Biochemist: A tyrosine on the target's first helix stands out at this site, with arginines and a short loop nearby. The target is a transcriptional repressor from Bacillota, possibly just one domain.

Target sequence: MSTAEGYRTRQRELILQFLMENRQRHLSAEEIGDYLRAQGSPVSRATIYRYLDRLTEQGKVRRYFLEEGTGACYQFSDGEGCREHFHLKCLGCGKLFHVECDYLDQVQAHIYAHHQFTIDNTKTVLYGLCAGCAAKRSEQP

Starting minibinder, 68 residues: MIRILIILLRRLIRILERSGGADPDVIKQAKIQLKILEEPERKGADTLDEDTMEDVYDAIYLAKEELQ

Predicted complex (target, then binder):
């Protein structure tokens, strides 16, 4: 391993550590860059994207495009939990939930078969309220 | 080309250190790139791989931005 490769490996490990510590959140490139700066390892926004592209290619990070105009955000991936599941995001608390079940697989297959449309689950999020936030909303003043 | 990058990084570090107000982490990053460039310079390499070139340019960019 060259010195340059060791440097890049260390930078990627810092990014992964931050994502793992925040695995319940989608983190922006800006947040990741701020973390690296706080760790004494400043890099440009372009370099953050370059490192994240590498980590995404390796299956260690998953990239999401959840809203128009907000750009990409990123989440830690252990390499096994990224296929064929839907993401649920609570508008109340902001928590990300994962749903994997045979019914959802059937929905995806149905849409493909009947509408000639392939769902991209890296860009698909169902927005709503978790049980706790839904209960709070029903307790209106 | 590697030698030119080393000369530029050394110049930028010198200027930043003399300014007295530069972010020490930006200076540290530039010094890390100098260290990374030592082996290919010593071996007489003509070129750097793309990722290493981009890391070096990033350190140069941050150093120049710090001077603004």
């Amino acid at each position: 391993m060259s010195t340059a490769e060791g440097y890049r490996t260390r930078q990627r490990e810092l990014i992964l550590q931050f994502l793992m510590e925040n695995r319940q959140r989608h983190l922006s490139a800006e947040e990741i860059g701020d973390y690296l700066r706080a760790q004494g390892s400043p890099v440009s926004r372009a370099t953050i994207y370059r490192y994240l592209d590498r980590l995404t290619e390796q299956g260690k990070v998953r990239r999401y495009f959840l809203e128009e105009g907000t750009g990409a955000c990123y989440q830690f991936s252990d390499g096994e939990g990224c296929r064929e599941h839907f993401h649920l995001k609570c508008l109340g608390c902001g928590k990300l939930f994962h749903v994997e079940c045979d019914y959802l697989d059937q929905v995806q297959a149905h849409i493909y078969a009947h509408h000639q449309f392939t769902i991209d689950n890296t860009k698909t999020v169902l927005y709503g309220l978790c049980a706790g936030c839904a209960a709070k909303r029903s307790e209106q003043p | 080309m590697i030698r030119i990058l080393i000369i530029l990084l050394r110049r930028l570090i010198r200027i930043l250190e003399r300014s007295g107000g530069a972010d020490p982490d930006v200076i540290k990053q530039a010094k890390i790139q100098l260290k990374i460039l030592e082996e290919p310079e010593r071996k007489g390499a003509d070129t750097l791989d793309e990722d290493t070139m981009e890391d070096v340019y990033d350190a140069i960019y941050l150093a120049k931005e710090e001077l603004q």

Structural biologist: The complex structures are predictions, and every effect on binding is judged from them by computation, with nothing measured.

Biochemist: What happens with Asp49Gln and Asp55Trp in the binder?

Structural biologist: Both aspartates form salt bridges with target Arg8. Asp55, on the binder's third helix, also pairs with target Arg50, hydrogen-bonds to Tyr51 and rests against Tyr7. Computed binding goes down sharply, and no reliable complex emerges. Losing negative charge beside arginines is a plausible cause.

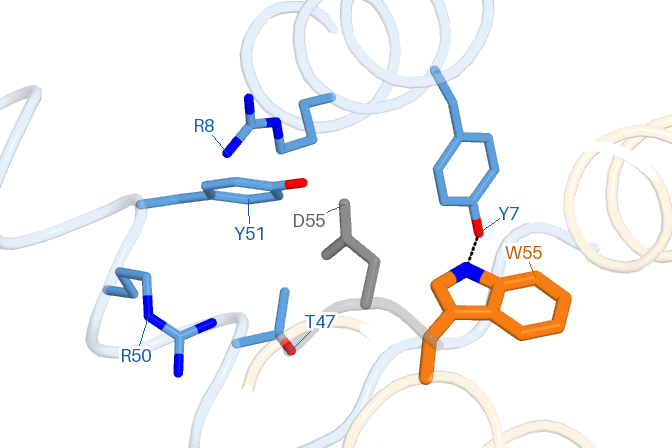
Binder Asp55Trp near Tyr7, Arg8, Arg50 and Tyr51, with the old side chain gray, the new one orange and target residues blue. Throughout, dashed lines are the polar contacts of just the one model drawn; a bond that most other predictions lack is treated as absent in the text.

Biochemist: And Tyr61Glu, further along that helix?

Structural biologist: Tyr61 lies against Ser44 in the target's loop. The modelled interface deteriorates. Glutamate only grazes Ser44, and the binder shifts, pulling its Ile32 and Ile36 off target Tyr7. The ring's broad surface may steady the pose.

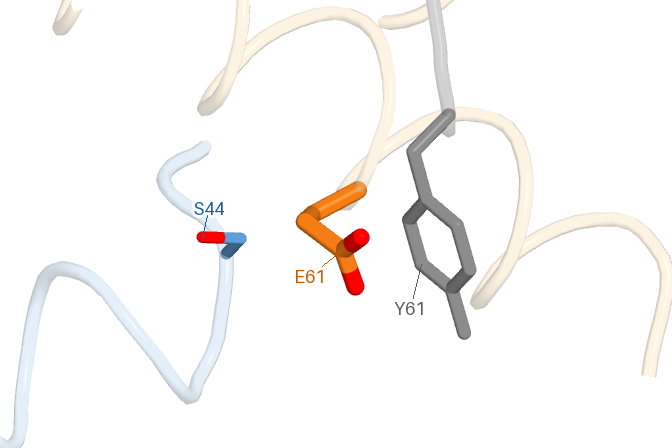
Binder Tyr61Glu beside target Ser44.

Biochemist: What about Ile36Trp with Asp55Trp?

Structural biologist: Ile36, on the binder's second helix, covers target Thr3, Ala4 and Tyr7, while Asp55 bridges Arg8 and Arg50. The modelled interface deteriorates badly, leaving the binder's placement uncertain. Two bulky rings may crowd the site, though neither is tested alone.

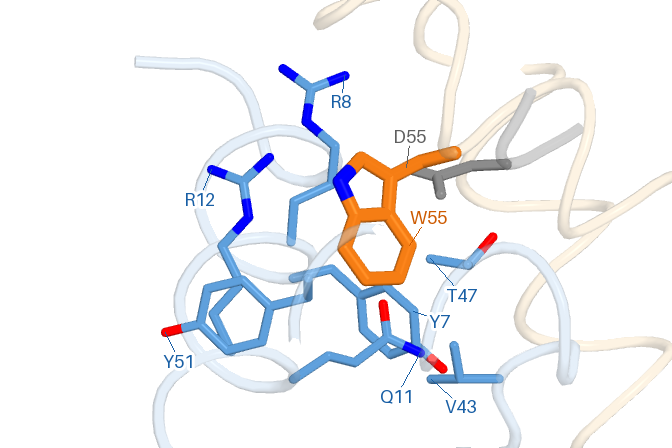
Binder Asp55Trp near target Tyr7, Arg8 and Tyr51.

Biochemist: Suppose we combine Asp51Gly and Leu62Phe.

Structural biologist: Both are on the third helix: Asp51 forms salt bridges with target Arg50 and Arg54, and Leu62 nestles against Pro42 and Val43. Computed binding goes far down, with no dependable pose. Lost charge, glycine's poor helix propensity or the larger ring could each contribute.

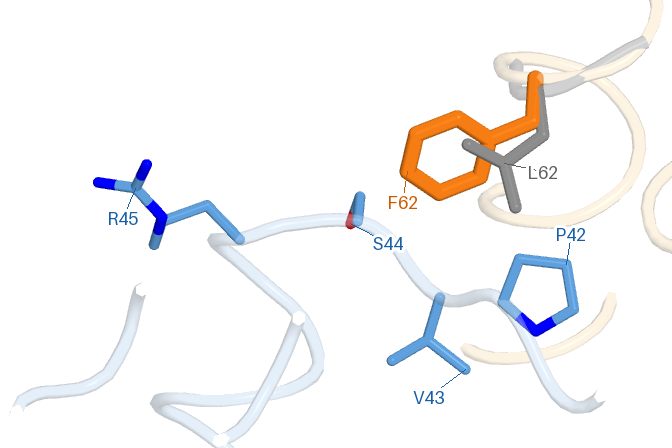
Binder Leu62Phe, overlaid on the parent's pose, near target Pro42, Val43 and Ser44.

Biochemist: How does Asp58Asn fare?

Structural biologist: Asp58, midway along that helix, hydrogen-bonds to target Thr47 and to both the side chain and backbone of Ser44. The modelled interface deteriorates severely, and no convincing arrangement remains. Asparagine keeps the size but loses the charge and trades an acceptor oxygen for a donor, which probably suits these partners poorly.

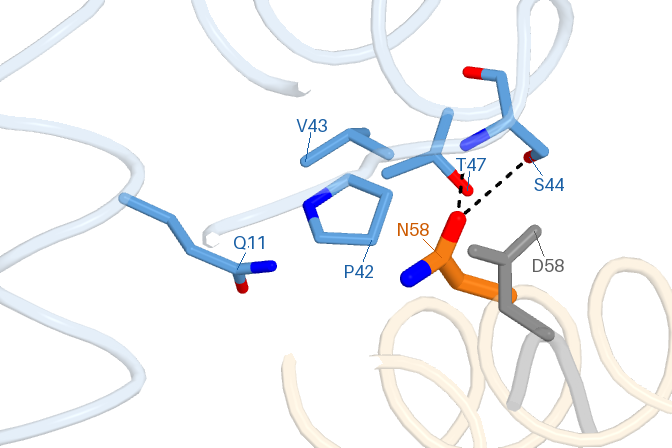
Binder Asp58Asn near target Ser44 and Thr47.

Biochemist: And Asp55Arg with Leu62Ile?

Structural biologist: Asp55 pairs with target Arg8 and Arg50, and Leu62 contacts Pro42 and Val43. Down goes computed binding, by a wide margin, without a trustworthy pose. Arginine facing arginines should be repelled, although isoleucine's different branching may also matter.

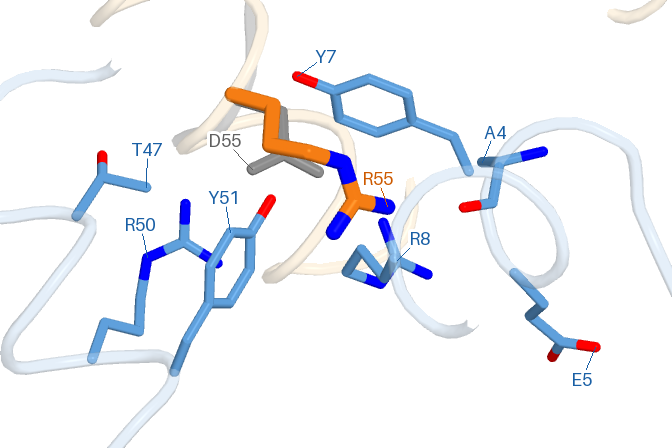
Binder Asp55Arg, overlaid on the parent's pose, near target Tyr7, Arg8 and Arg50.

Biochemist: What does Asp25Gly do?

Structural biologist: Asp25, early in the binder's second helix, leans on Gly40 and Pro42 of the target's loop. The modelled interface improves, and this design becomes the parent sequence. Glycine only brushes those residues, so added contact cannot explain it. Perhaps it helps to remove a charge that has no partner there.

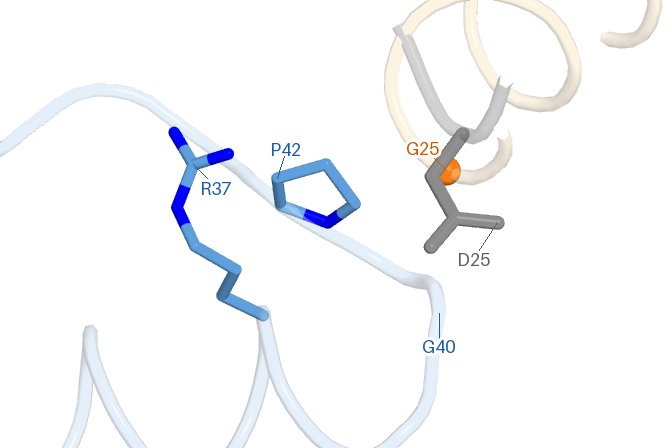
Binder Asp25Gly near target Arg37, Gly40 and Pro42.

Biochemist: On that parent sequence, what about Asp55Glu?

Structural biologist: Asp55 still engages target Tyr7, Arg8, Arg50 and Tyr51. Computed binding goes down. The binder moves, with Glu55 reaching target Arg10 and Gln11 instead, and binder Gln29 loses its hydrogen bonds to Tyr7 and the Pro42 backbone. Since the charge is unchanged, aspartate's shorter reach seems important too.

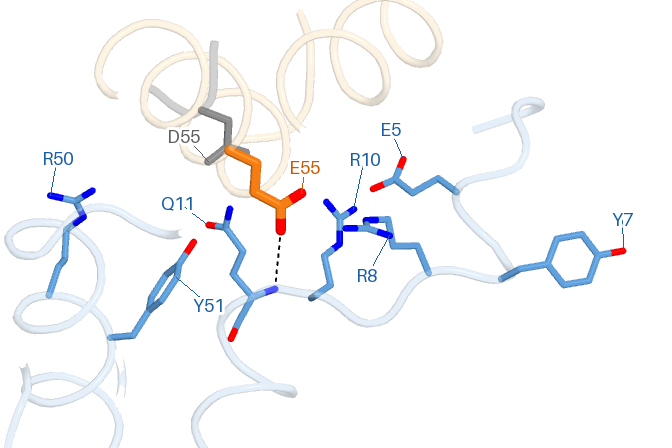
Binder Asp55Glu near target Arg8, Arg10, Gln11 and Arg50.

Biochemist: And Leu62Trp?

Structural biologist: In the parent sequence, Leu62 sits against target Pro42, Val43 and Ser44. A large deterioration of the modelled interface follows, with no credible docking. Tryptophan is hydrophobic too, but its shape probably fits this loop poorly.

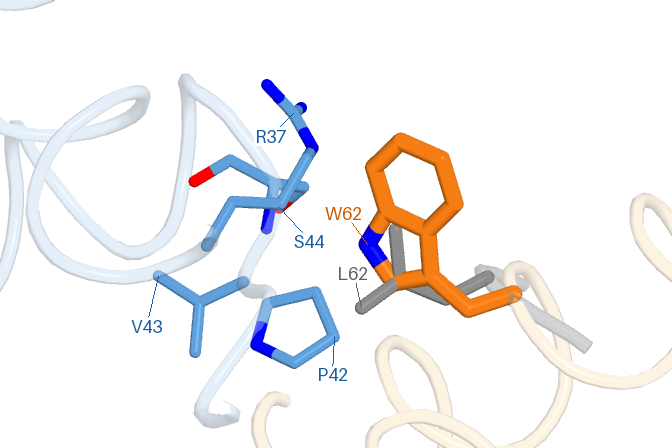
Binder Leu62Trp near target Pro42, Val43 and Ser44.

Biochemist: Where does Asp58Gln lead?

Structural biologist: Asp58 supplies the hydrogen bonds to target Ser44 and Thr47. Computed binding goes down steeply, and the pose is unresolved. With neither amide able to stand in, these hydroxyl and backbone groups appear to want a carboxylate.

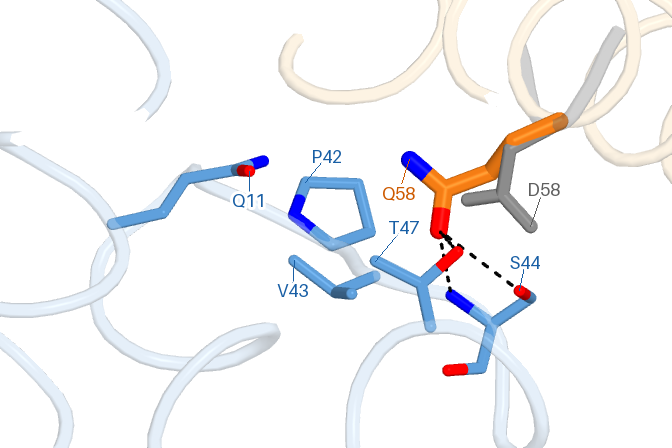
Binder Asp58Gln near target Ser44 and Thr47.

Biochemist: What about Tyr61Ser?

Structural biologist: That removes the ring resting on target Ser44. The modelled interface deteriorates greatly, and the binder has no well-defined position. As with glutamate, lost packing surface may be responsible, though so modest a contact hardly explains the size of the effect.

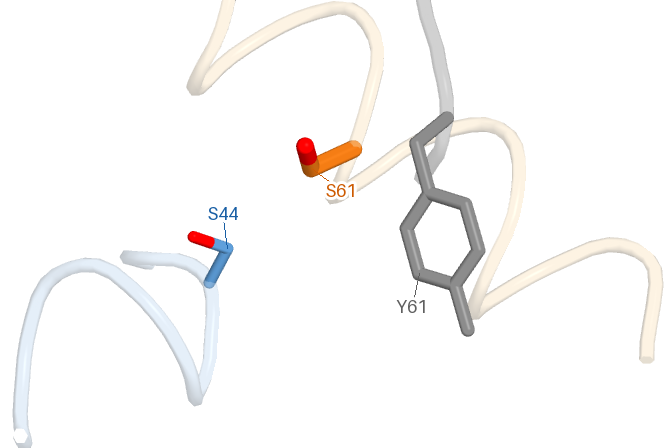
Binder Tyr61Ser beside target Ser44.

Biochemist: How about Gln33Arg with Asp49Gly?

Structural biologist: In this parent sequence, Gln33 on the second helix only skims target Tyr7, and Asp49, in a binder loop, only skims Arg8. Computed binding goes down heavily. Arg33 gains a hydrogen bond to target Gln11, but Gly49 makes no lasting contact, and binder Gln29 loses its bonds to Tyr7 and Pro42. Both substitutions make the binder more positive, which may be unwelcome near arginines.

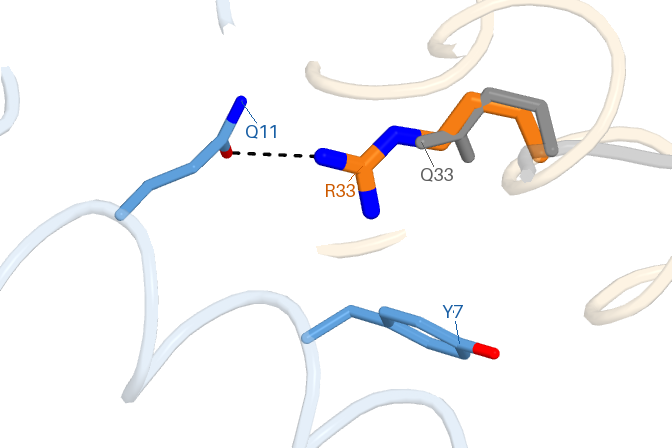
Binder Gln33Arg near target Tyr7 and Gln11.

Biochemist: And Val26Leu with Leu62Val?

Structural biologist: Val26, on the second helix, is marginally in contact with target Arg37 and Pro42, while Leu62 lies along Pro42 to Ser44. The modelled interface deteriorates drastically, yielding no reliable pose. Valine may not reproduce leucine's fit, but the two effects cannot be separated.

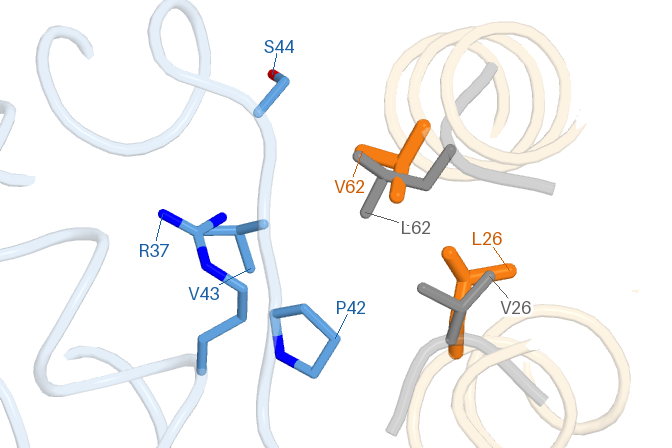
Binder Leu62Val and Val26Leu near target Arg37, Pro42, Val43 and Ser44.

Biochemist: What if Ile36Leu accompanies Leu62Met?

Structural biologist: Ile36 touches target Thr3, Ala4 and Tyr7, and Leu62 touches Pro42 to Ser44. Computed binding goes down a long way. Met62 keeps the loop contacts, but Leu36 retains only Thr3 and Ala4. Binder Asp55 also leaves Tyr7, and Gln29 leaves Pro42. Small shape changes seemingly loosen neighbouring contacts, though either substitution could be responsible.

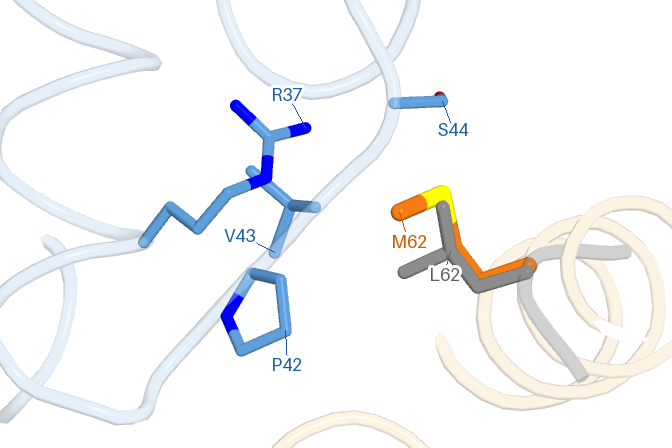
Binder Leu62Met near target Pro42, Val43 and Ser44.

Biochemist: And Gln29Met with Leu62Ile?

Structural biologist: Gln29, on the second helix, links target Tyr7 and the Pro42 backbone through hydrogen bonds, and Leu62 rests on the same loop. Here the modelled interface deteriorates sharply, with no settled placement. Methionine cannot replace those bonds, a likely cost, but Leu62Ile confounds the comparison.

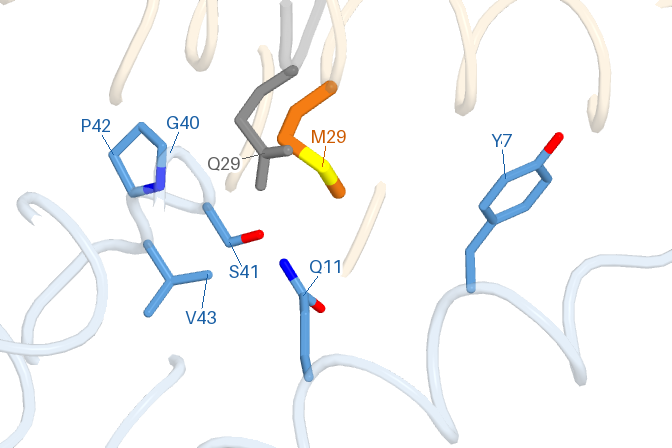
Binder Gln29Met near target Tyr7, Ser41 and Pro42.

Biochemist: What comes of Lys28Arg with Glu54Leu?

Structural biologist: Lys28, on the second helix, now only grazes target Gln39, Gly40 and Ser41. Glu54, on the third, lies against Arg50 without a salt bridge. Computed binding goes up, and both substitutions enter the parent sequence. Arg28 hydrogen-bonds to the Gly40 backbone, as lysine does in the starting design, and Leu54 keeps the Arg50 contact. Arginine's reach or leucine's fit against Arg50's hydrocarbon stem could account for the gain.

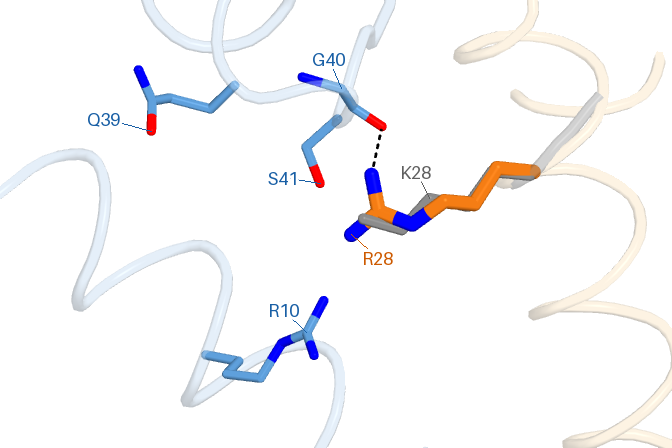
Binder Lys28Arg near target Gln39, Gly40 and Ser41.

Biochemist: And Asp51Leu on that parent sequence?

Structural biologist: Asp51 touches target Arg8 and forms salt bridges with Arg50 and Arg54. The modelled interface deteriorates substantially. The binder repositions, with Leu51 against target Arg12 and Arg54, and binder Gln29 bonds to Gln11 instead of Tyr7 and Pro42. Like glycine, leucine lacks the charge that probably holds this end in place.

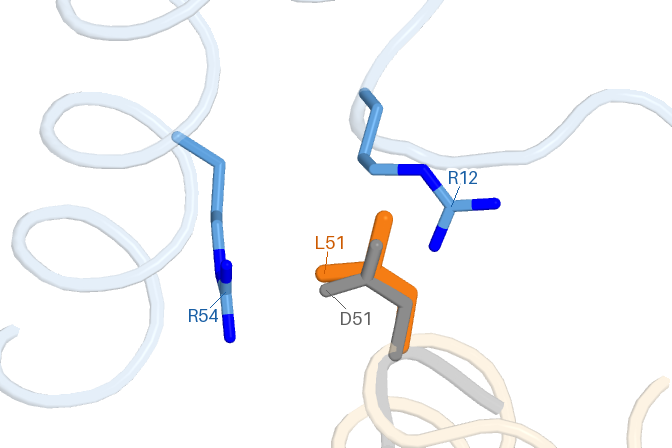
Binder Asp51Leu near target Arg12 and Arg54, with the earlier binder overlaid on the new pose.

Biochemist: Which design is best overall?

Structural biologist: The one carrying Asp25Gly, Lys28Arg and Glu54Leu. Its computed binding is far above that of the starting design, and its interface is confidently predicted.

Its sequence: MIRILIILLRRLIRILERSGGADPGVIRQAKIQLKILEEPERKGADTLDEDTMLDVYDAIYLAKEELQ

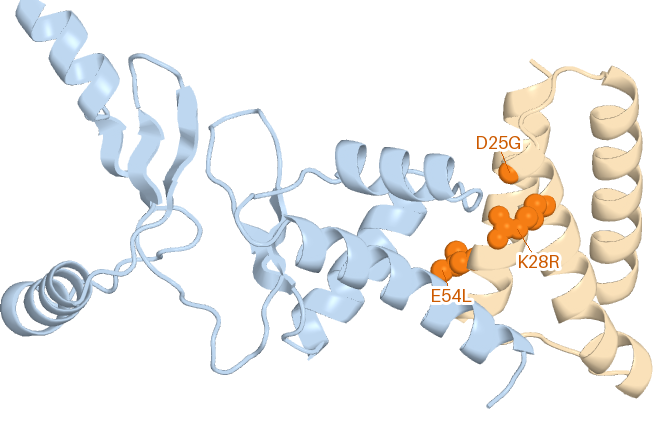
The final complex, with the target pale blue, the binder pale orange and side chains that differ from the start as orange spheres.

Biochemist: So what does this target want from a binder?

Structural biologist: The predictions favor short acidic side chains at binder positions 51 and 55, facing target Arg8, Arg50 and Arg54, and an aspartate at 58 for Ser44 and Thr47. They also favor Tyr61 and Leu62 against the target's loop. Binder Gln29, Ile36 and Asp49 look worth keeping, though each changes only alongside another substitution. Gln29 ties target Tyr7 to the loop, Ile36 joins Ile32 in covering that tyrosine, and Asp49 pairs with Arg8.

Around this core, the models prefer glycine at 25, and arginine at 28 together with leucine at 54. They disfavor neutralizing the key aspartates, lengthening Asp55, removing the ring at 61 or putting tryptophan at 62. Even conservative substitutions deserve caution, since this site appears to read shape as closely as charge.